# A helical minibinder against a PemK/MazF family toxin

The surface this binder covers, on a type II toxin-antitoxin system PemK/MazF family toxin from Pseudomonadaceae, has two main parts. One is a loop that mixes nonpolar and basic side chains. The other is a largely hydrophobic patch on the C-terminal helices, with strand residues lying nearby.

Target sequence: MPLPFYPPPGQIVVCDFEGMKAPEIVKRRPAIVISPKLRGRKGLCTVVPISTTEPHREMEHHFRLRIEPALPNPYGAQDVWVKCDMVYTVCFERLNLPWGKDGSGKRQFVNQHVSADDLQAIQRCMLAALGFGELARYL

Starting binder, 63 residues: MLEELYEEFKGFSNSEVIMAFIALYVDGVQEVRIKGNDDDPQKVHDEFLELGFAIMKRREEAQ

Folding the sequences together gives this model.
Amino acid sequence: MPLPFYPPPGQIVVCDFEGMKAPEIVKRRPAIVISPKLRGRKGLCTVVPISTTEPHREMEHHFRLRIEPALPNPYGAQDVWVKCDMVYTVCFERLNLPWGKDGSGKRQFVNQHVSADDLQAIQRCMLAALGFGELARYL
Amino acid sequence: MLEELYEEFKGFSNSEVIMAFIALYVDGVQEVRIKGNDDDPQKVHDEFLELGFAIMKRREEAQ
Repeated sequence: MPLPFYPPPGQIVVCDFEGMKAPEIVKRRPAIVISPKLRGRKGLCTVVPISTTEPHREMEHHFRLRIEPALPNPYGAQDVWVKCDMVYTVCFERLNLPWGKDGSGKRQFVNQHVSADDLQAIQRCMLAALGFGELARYL
Repeated sequence: MLEELYEEFKGFSNSEVIMAFIALYVDGVQEVRIKGNDDDPQKVHDEFLELGFAIMKRREEAQ
């Protein structure tokens, strides 16, 4: 189901990266919205992806996040990494809310955000990863 | 461009301004990559950093 609203910064969404080319992300996965709505930017949203795979090397611009409560399967892992160096602008149609079926088989969509503290930590990590760390003093 | 951004940002928190700025930067980097032009990525980055500081300093001075 497409989003019924423009997702605010901190919203947890599922992003369909299908059609992107390797080494880009090429599958559906959770992501965190980072951009606010802007007048001249219809149909676009900027996100950072979430990974359940522990980094092969030392955590280079990855923020360890605990998602509470767990998202519905298959995204139920709660200890995850936000890839703050992999920032993407995507078309709005790639975004959906996470959802699971309840006991009657009906889809239940999840409207969930990271905490304000986690969002700020992600923002700081992202600024550092992109070489804009000097702007963090204004956060 | 700078004046239009500043006017839109008046209702934003500082974190929202910075994230909007980052989104616009990412839009620009993706545009360069898709077009395959000869723009120097470091020059684009430095120009955006200067723009970010200009916006945030102007917001400070208006308080």

The binder's first helix and the loop after it meet the target's Pro36 to Arg39 segment. Its second helix runs from there across target Leu127, Leu130 and Phe132, and its third covers Phe132, Leu135 and Tyr138. All structures and binding effects here come from models, and experiments might show something different. Each mutant is compared with the parent, the best design up to that point, and replacements always refer to the binder.

1. With A23G and E60Q, predicted affinity is unchanged. Binder Ala23 rests against target Thr46, whereas glycine only grazes it and the nearby Ser35, Arg41 and Thr89. In the third helix, Gln60 largely gives up the contact Glu60 had with target Tyr138. Both contacts appear dispensable, and the starting design remains the parent.

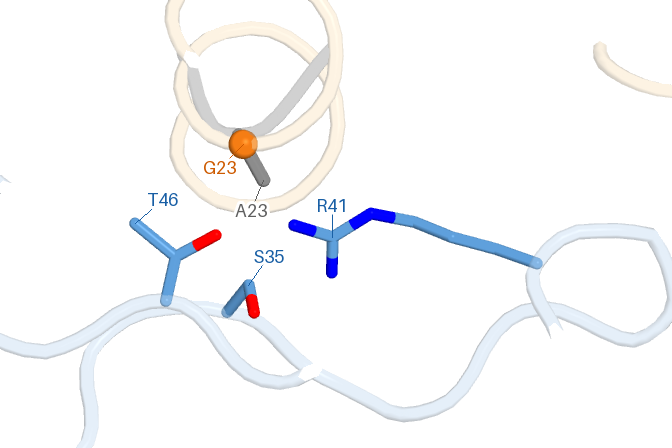
A23G beside target Ser35, Arg41 and Thr46, with the old side chain in gray, the new in orange and target residues in blue. Throughout, dashed lines are the polar contacts of just the one model drawn; the text goes by what most predictions agree on, which may be fewer bonds.

2. E8G leaves predicted affinity level. Glu8, in the binder's first helix, lies against target Leu38 and Arg39, forming a salt bridge with the arginine and a hydrogen bond to its backbone. Glycine keeps none of this. Exposed ion pairs compete with water, which may explain why the loss costs so little.

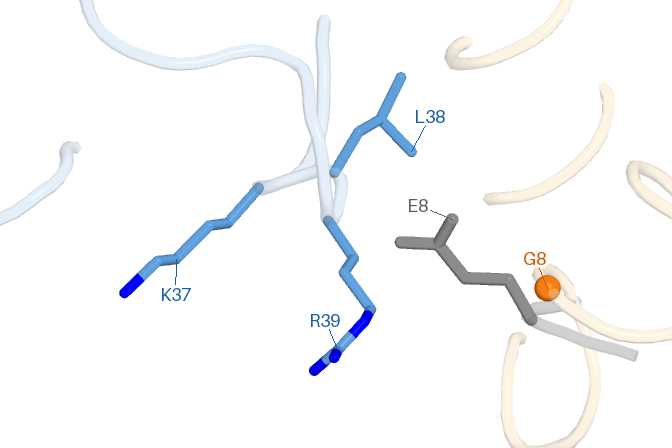
E8G near target Lys37, Leu38 and Arg39.

3. R33E makes no appreciable difference to predicted affinity. Arg33, in the binder's second helix, only brushes target Glu24, and the glutamate has no lasting partner. The position is probably too peripheral for its charge to matter.

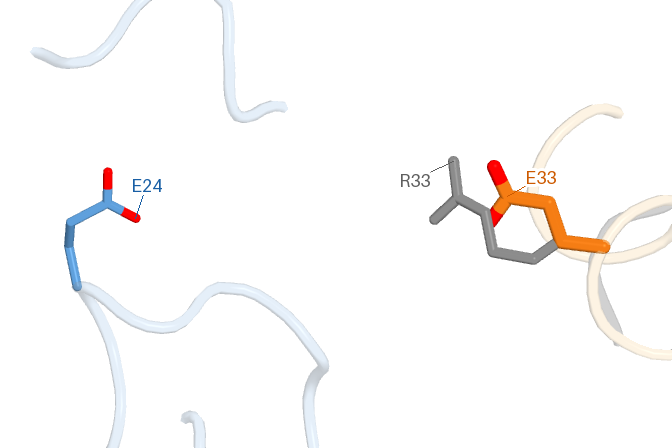
R33E with target Glu24.

4. On replacement F21Y, predicted affinity falls. Phe21 of the binder's second helix nestles against target Phe132 and Leu135, while tyrosine holds no stable contact with the target. The added hydroxyl is presumably hard to fit or solvate in this nonpolar spot. Binder Glu8 also loses its salt bridge, but mutant 2 shed that without penalty.

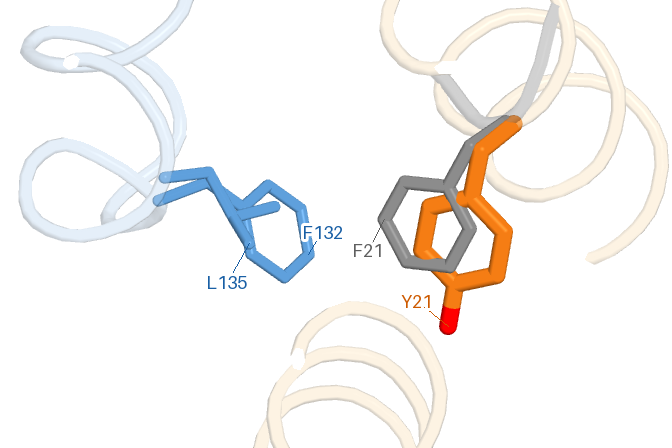
F21Y beside target Phe132 and Leu135.

5. I22E with F53L holds predicted affinity steady. Binder Ile22 touches target Leu127, Leu130 and Phe132; glutamate keeps the leucines and trades Phe132 for Met126. In the third helix, Leu53 retains target Glu134 and Leu135 but not Tyr138. A charge among leucines would usually be costly, and new hydrogen bonds from binder Ser15 to target Gln123 may compensate.

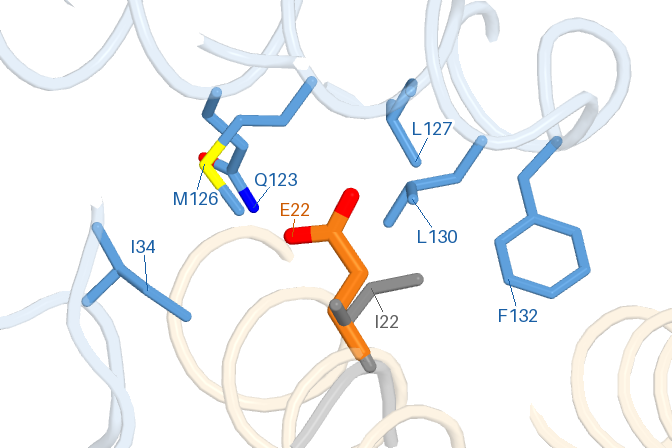
I22E among target Ile34, Gln123, Met126, Leu127, Leu130 and Phe132.

6. Predicted affinity stays put with E16A. Either side chain, near the start of the binder's second helix, merely skims target Pro36, so the carboxylate seems to add little.

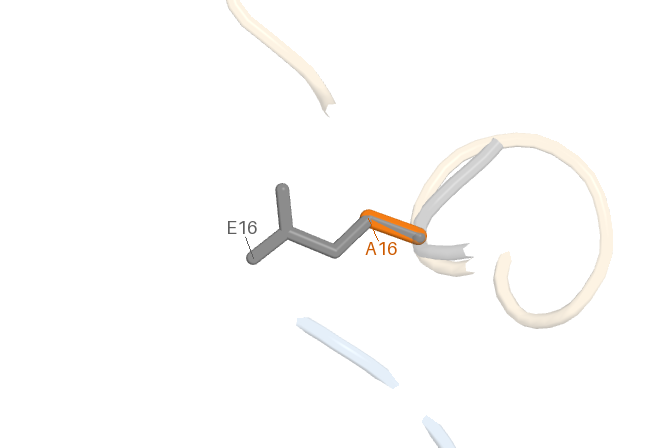
E16A, with no target residue close enough to be drawn.

7. F12Y and V26I bring no change in predicted affinity. In the binder's loop, Tyr12 preserves the contacts of Phe12 with target Pro36 and Leu38 and adds a hydrogen bond to the Lys37 backbone. Ile26, like Val26, meets target Val87 and Tyr88, and also reaches Leu130. Binder Glu8 meanwhile loses Leu38 and its salt bridge. The added contacts yield no net benefit, and the starting design is still the parent.

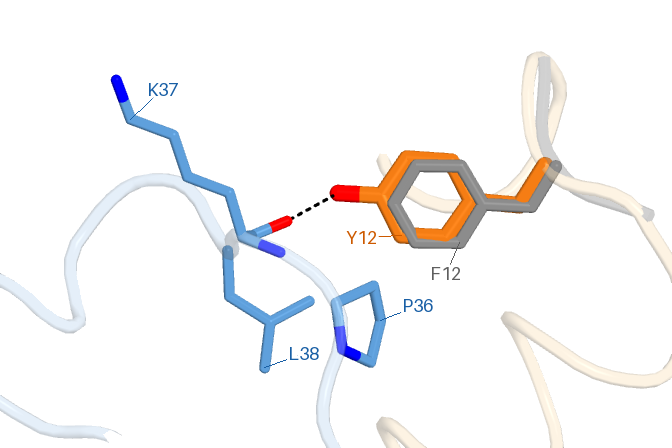
F12Y against target Pro36, Lys37 and Leu38.

8. With E8R, predicted affinity rises. Arginine gives up the salt bridge and close fit that glutamate had with target Arg39, but keeps the backbone hydrogen bond and the contact with Leu38. Elsewhere, binder Phe9 gains target Leu38 as Ala20 loses it, and binder Ile22 gains target Met126. Arginine is long and a good donor to backbone carbonyls, so it may seat the first helix better despite the loop's positive charge. This mutant becomes the parent.

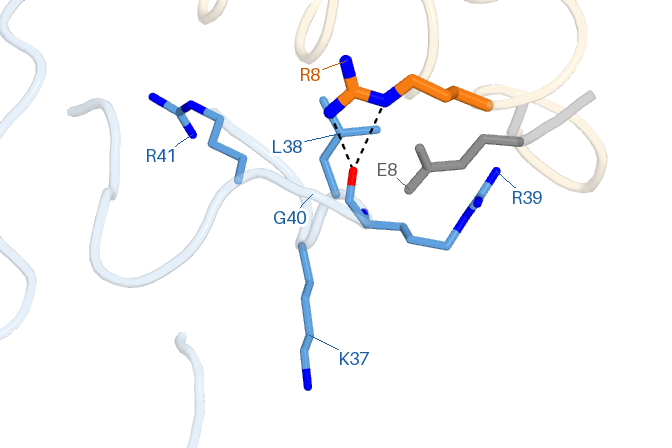
E8R alongside the target loop from Lys37 to Arg41.

9. F12Y, now paired with R33K, leaves predicted affinity where it was. Binder Tyr12 again hydrogen-bonds to the backbone of target Lys37, but this time loses the ring contacts with Pro36 and Leu38, perhaps an even exchange. Neither arginine nor lysine at binder position 33 engages the target.

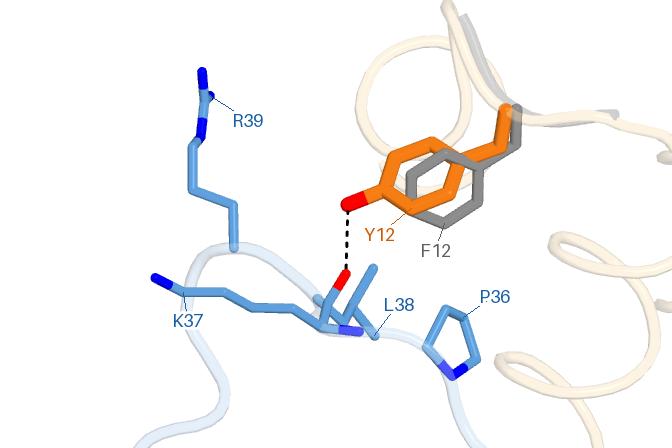
F12Y near target Pro36, Lys37, Leu38 and Arg39.

10. I18Y and L49F send predicted affinity sharply down. Binder Ile18 fits against target Leu127, Tyr138 and Leu139; tyrosine adds Leu135 and hydrogen bonds to the backbones of Leu135 and Tyr138. Phe49 adds target Glu134 to the Phe132 and Leu135 contacts of Leu49. However, binder Phe12, Met19 and Phe53 lose target Pro36, Leu127 and Glu134, respectively. The larger rings may crowd the hydrophobic patch, although neither can be blamed individually.

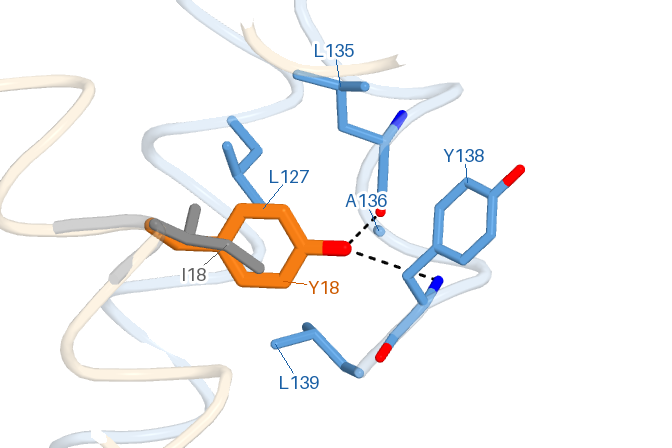
I18Y among target Leu127, Leu135, Ala136, Tyr138 and Leu139.

11. For A20E with V26L, predicted affinity falls steeply. Binder Ala20 sits against target Pro36, whereas glutamate reaches Leu38 and forms a salt bridge with Arg41. Leu26 keeps target Val87 but loses Tyr88. Binder Arg8 and Phe9 also let go of the target loop, suggesting that the longer side chain at position 20 displaces them. The share due to V26L is unknown.

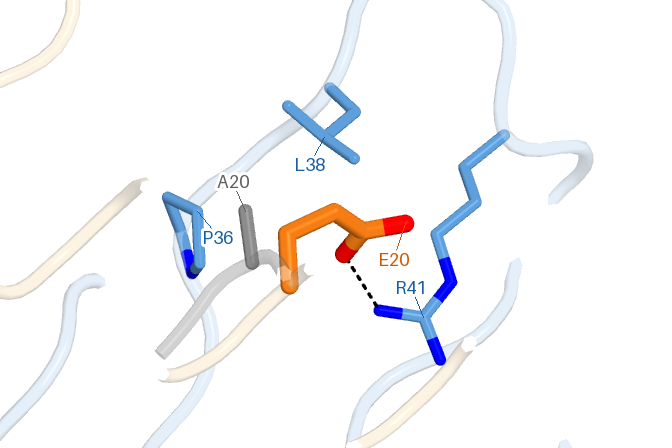
A20E beside target Pro36, Leu38 and Arg41.

12. R8E together with F53L has no clear effect on predicted affinity. Binder Glu8 restores the salt bridge to target Arg39, Phe9 leaves target Leu38, and Leu53 again misses target Tyr138. Mutant 8 would suggest a penalty for the reversion. New contacts from binder Ile18 to target Leu135, and from binder Leu49 to target Glu134, may offset it.

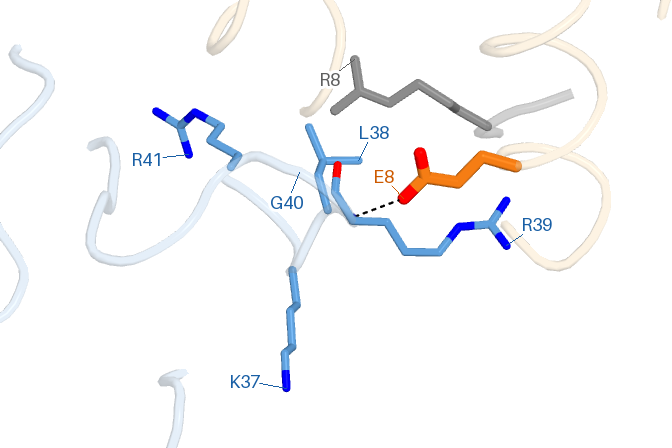
R8E next to the target loop from Lys37 to Arg41.

13. Predicted affinity falls with R8Q. Binder Gln8 keeps target Leu38 and the hydrogen bond to the Arg39 backbone, and lies against Arg39 as well, so local contacts do not explain the drop. The gains that binder Phe9 and Ile22 made in mutant 8 disappear, though they also do in mutant 12. The backbone bond alone apparently does not reproduce the advantage of arginine.

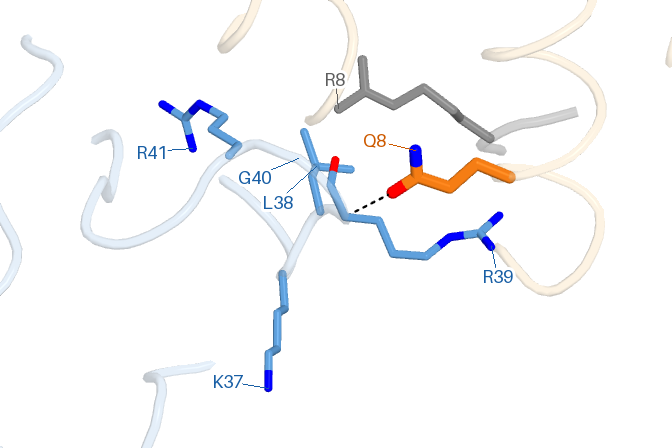
R8Q near target Lys37, Leu38, Arg39, Gly40 and Arg41.

14. K10E is neutral for predicted affinity. Neither side chain at this binder loop position holds on to the target, which probably explains why reversing the charge is tolerated.

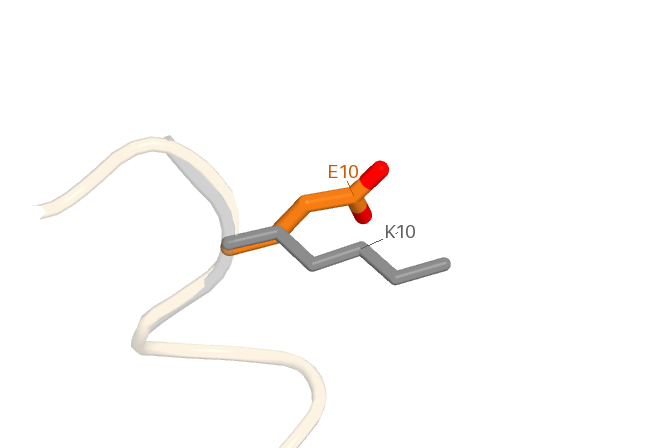
K10E, with no target residue near enough to appear.

15. After F9M, predicted affinity is about the same. Binder Phe9 leans on target Leu38, and methionine only grazes it, while binder Phe21 gains contact with target Phe132. The ring at position 9 thus seems inessential, and mutant 8 remains the parent.

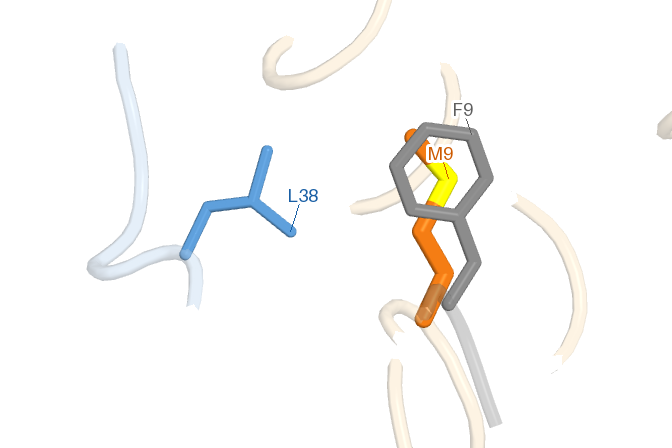
F9M beside target Leu38.

16. M19G and K57Q raise predicted affinity. Met19, in the binder's second helix, contacts target Ile34, Gln123, Met126 and Leu127, while glycine makes only glancing contacts. Binder Ser15 now hydrogen-bonds to target Gln123 through both backbone and side chain, and binder Ile18 reaches Gln123 too. Binder Ile18, Ile22 and Val26 lose target Tyr138, Phe132 and Tyr88, respectively. Removing the methionine may let the helix settle closer to Gln123, although similar bonds in mutant 5 brought no net gain. Lysine and glutamine at position 57 both just skim target Tyr138, but the replacements are not tested separately. Both pass into the new parent.

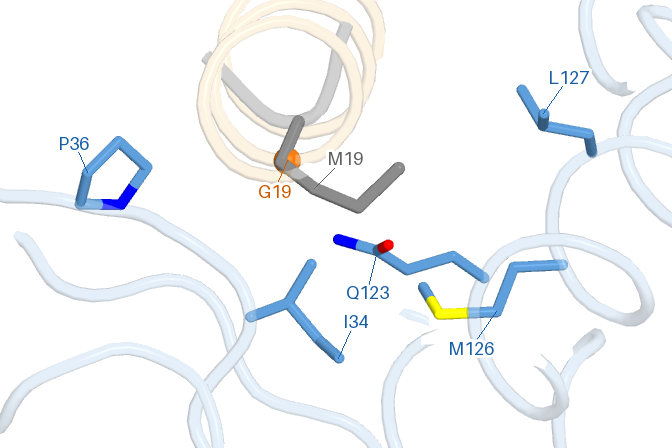
M19G facing target Ile34, Pro36, Gln123, Met126 and Leu127.

17. When F9D is combined with F12M, predicted affinity falls. Binder Asp9 loses target Leu38, and Met12 keeps only a faint touch on Pro36 where phenylalanine covered both residues. Binder Glu4 takes over from Arg8 at target Arg39 and also contacts Leu38. Losing both rings probably strips too much nonpolar cover from the loop, though their separate effects are unresolved.

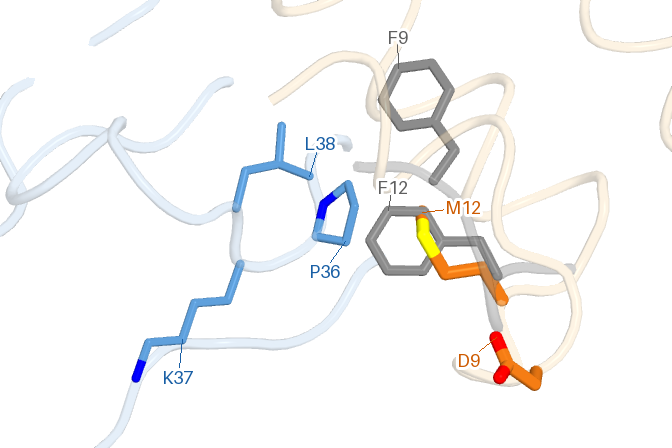
F12M and F9D near target Pro36, Lys37 and Leu38.

18. R8E with L24F lowers predicted affinity. Binder Glu8 keeps the contact and backbone hydrogen bond with target Arg39, without a salt bridge. Phe24, like Leu24 in the binder's second helix, meets target Leu38, but binder Phe9 loses it. Either the reversion or crowding by the new ring could be responsible.

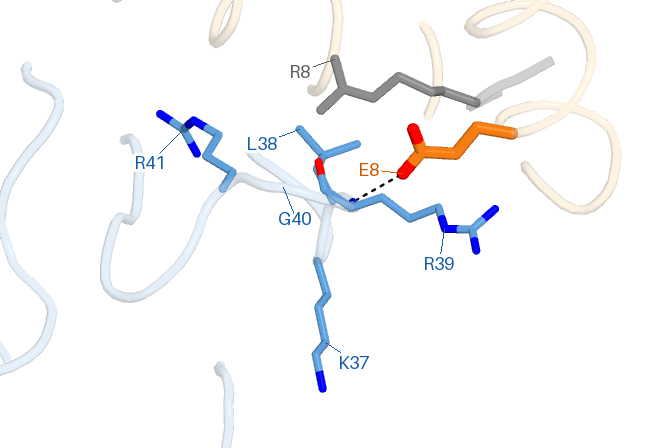
R8E with target Lys37, Leu38, Arg39, Gly40 and Arg41.

The best design overall is mutant 16, which carries E8R, M19G and K57Q. Its predicted affinity exceeds that of the starting design, and its interface is modelled with confidence.

Final binder: MLEELYERFKGFSNSEVIGAFIALYVDGVQEVRIKGNDDDPQKVHDEFLELGFAIMQRREEAQ

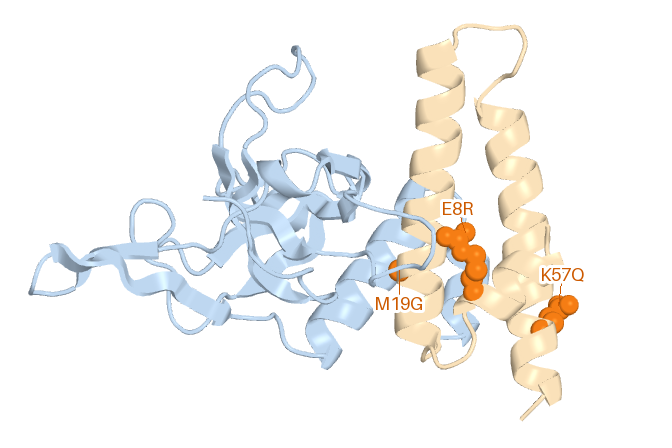
The final complex, with the target in pale blue, the binder in pale orange and side chains that differ from the start as orange spheres.

At the target's loop, the predictions favor arginine at binder position 8, bonded to the Arg39 backbone, and nonpolar cover for Pro36 and Leu38 from binder Phe9, Phe12, Ala20 and Leu24. Methionine at 9 or tyrosine at 12 is tolerated. Binder Asp27 stays paired with target Arg41 and Thr89, though its contribution is untested.

At the target's helices, the predictions favor hydrophobic side chains of the original size. Binder Ile18 and Ile22 cover target Leu127, while Phe21, Tyr25, His45, Phe48 and Leu49 surround target Phe132, and Phe53 and Met56 meet target Tyr138. Glycine at 19, tested only alongside Gln57, accompanies hydrogen bonds from binder Ser15 to target Gln123. Charge at positions 10, 16 and 33 matters little.

The predictions disfavor tyrosine at 21 and glutamine in place of Arg8. They also disfavor the pairs Tyr18 with Phe49, Glu20 with Leu26, Asp9 with Met12, and Glu8 with Phe24. On this surface, an extra salt bridge or hydrogen bond is a poor guide to predicted affinity unless the surrounding fit is preserved.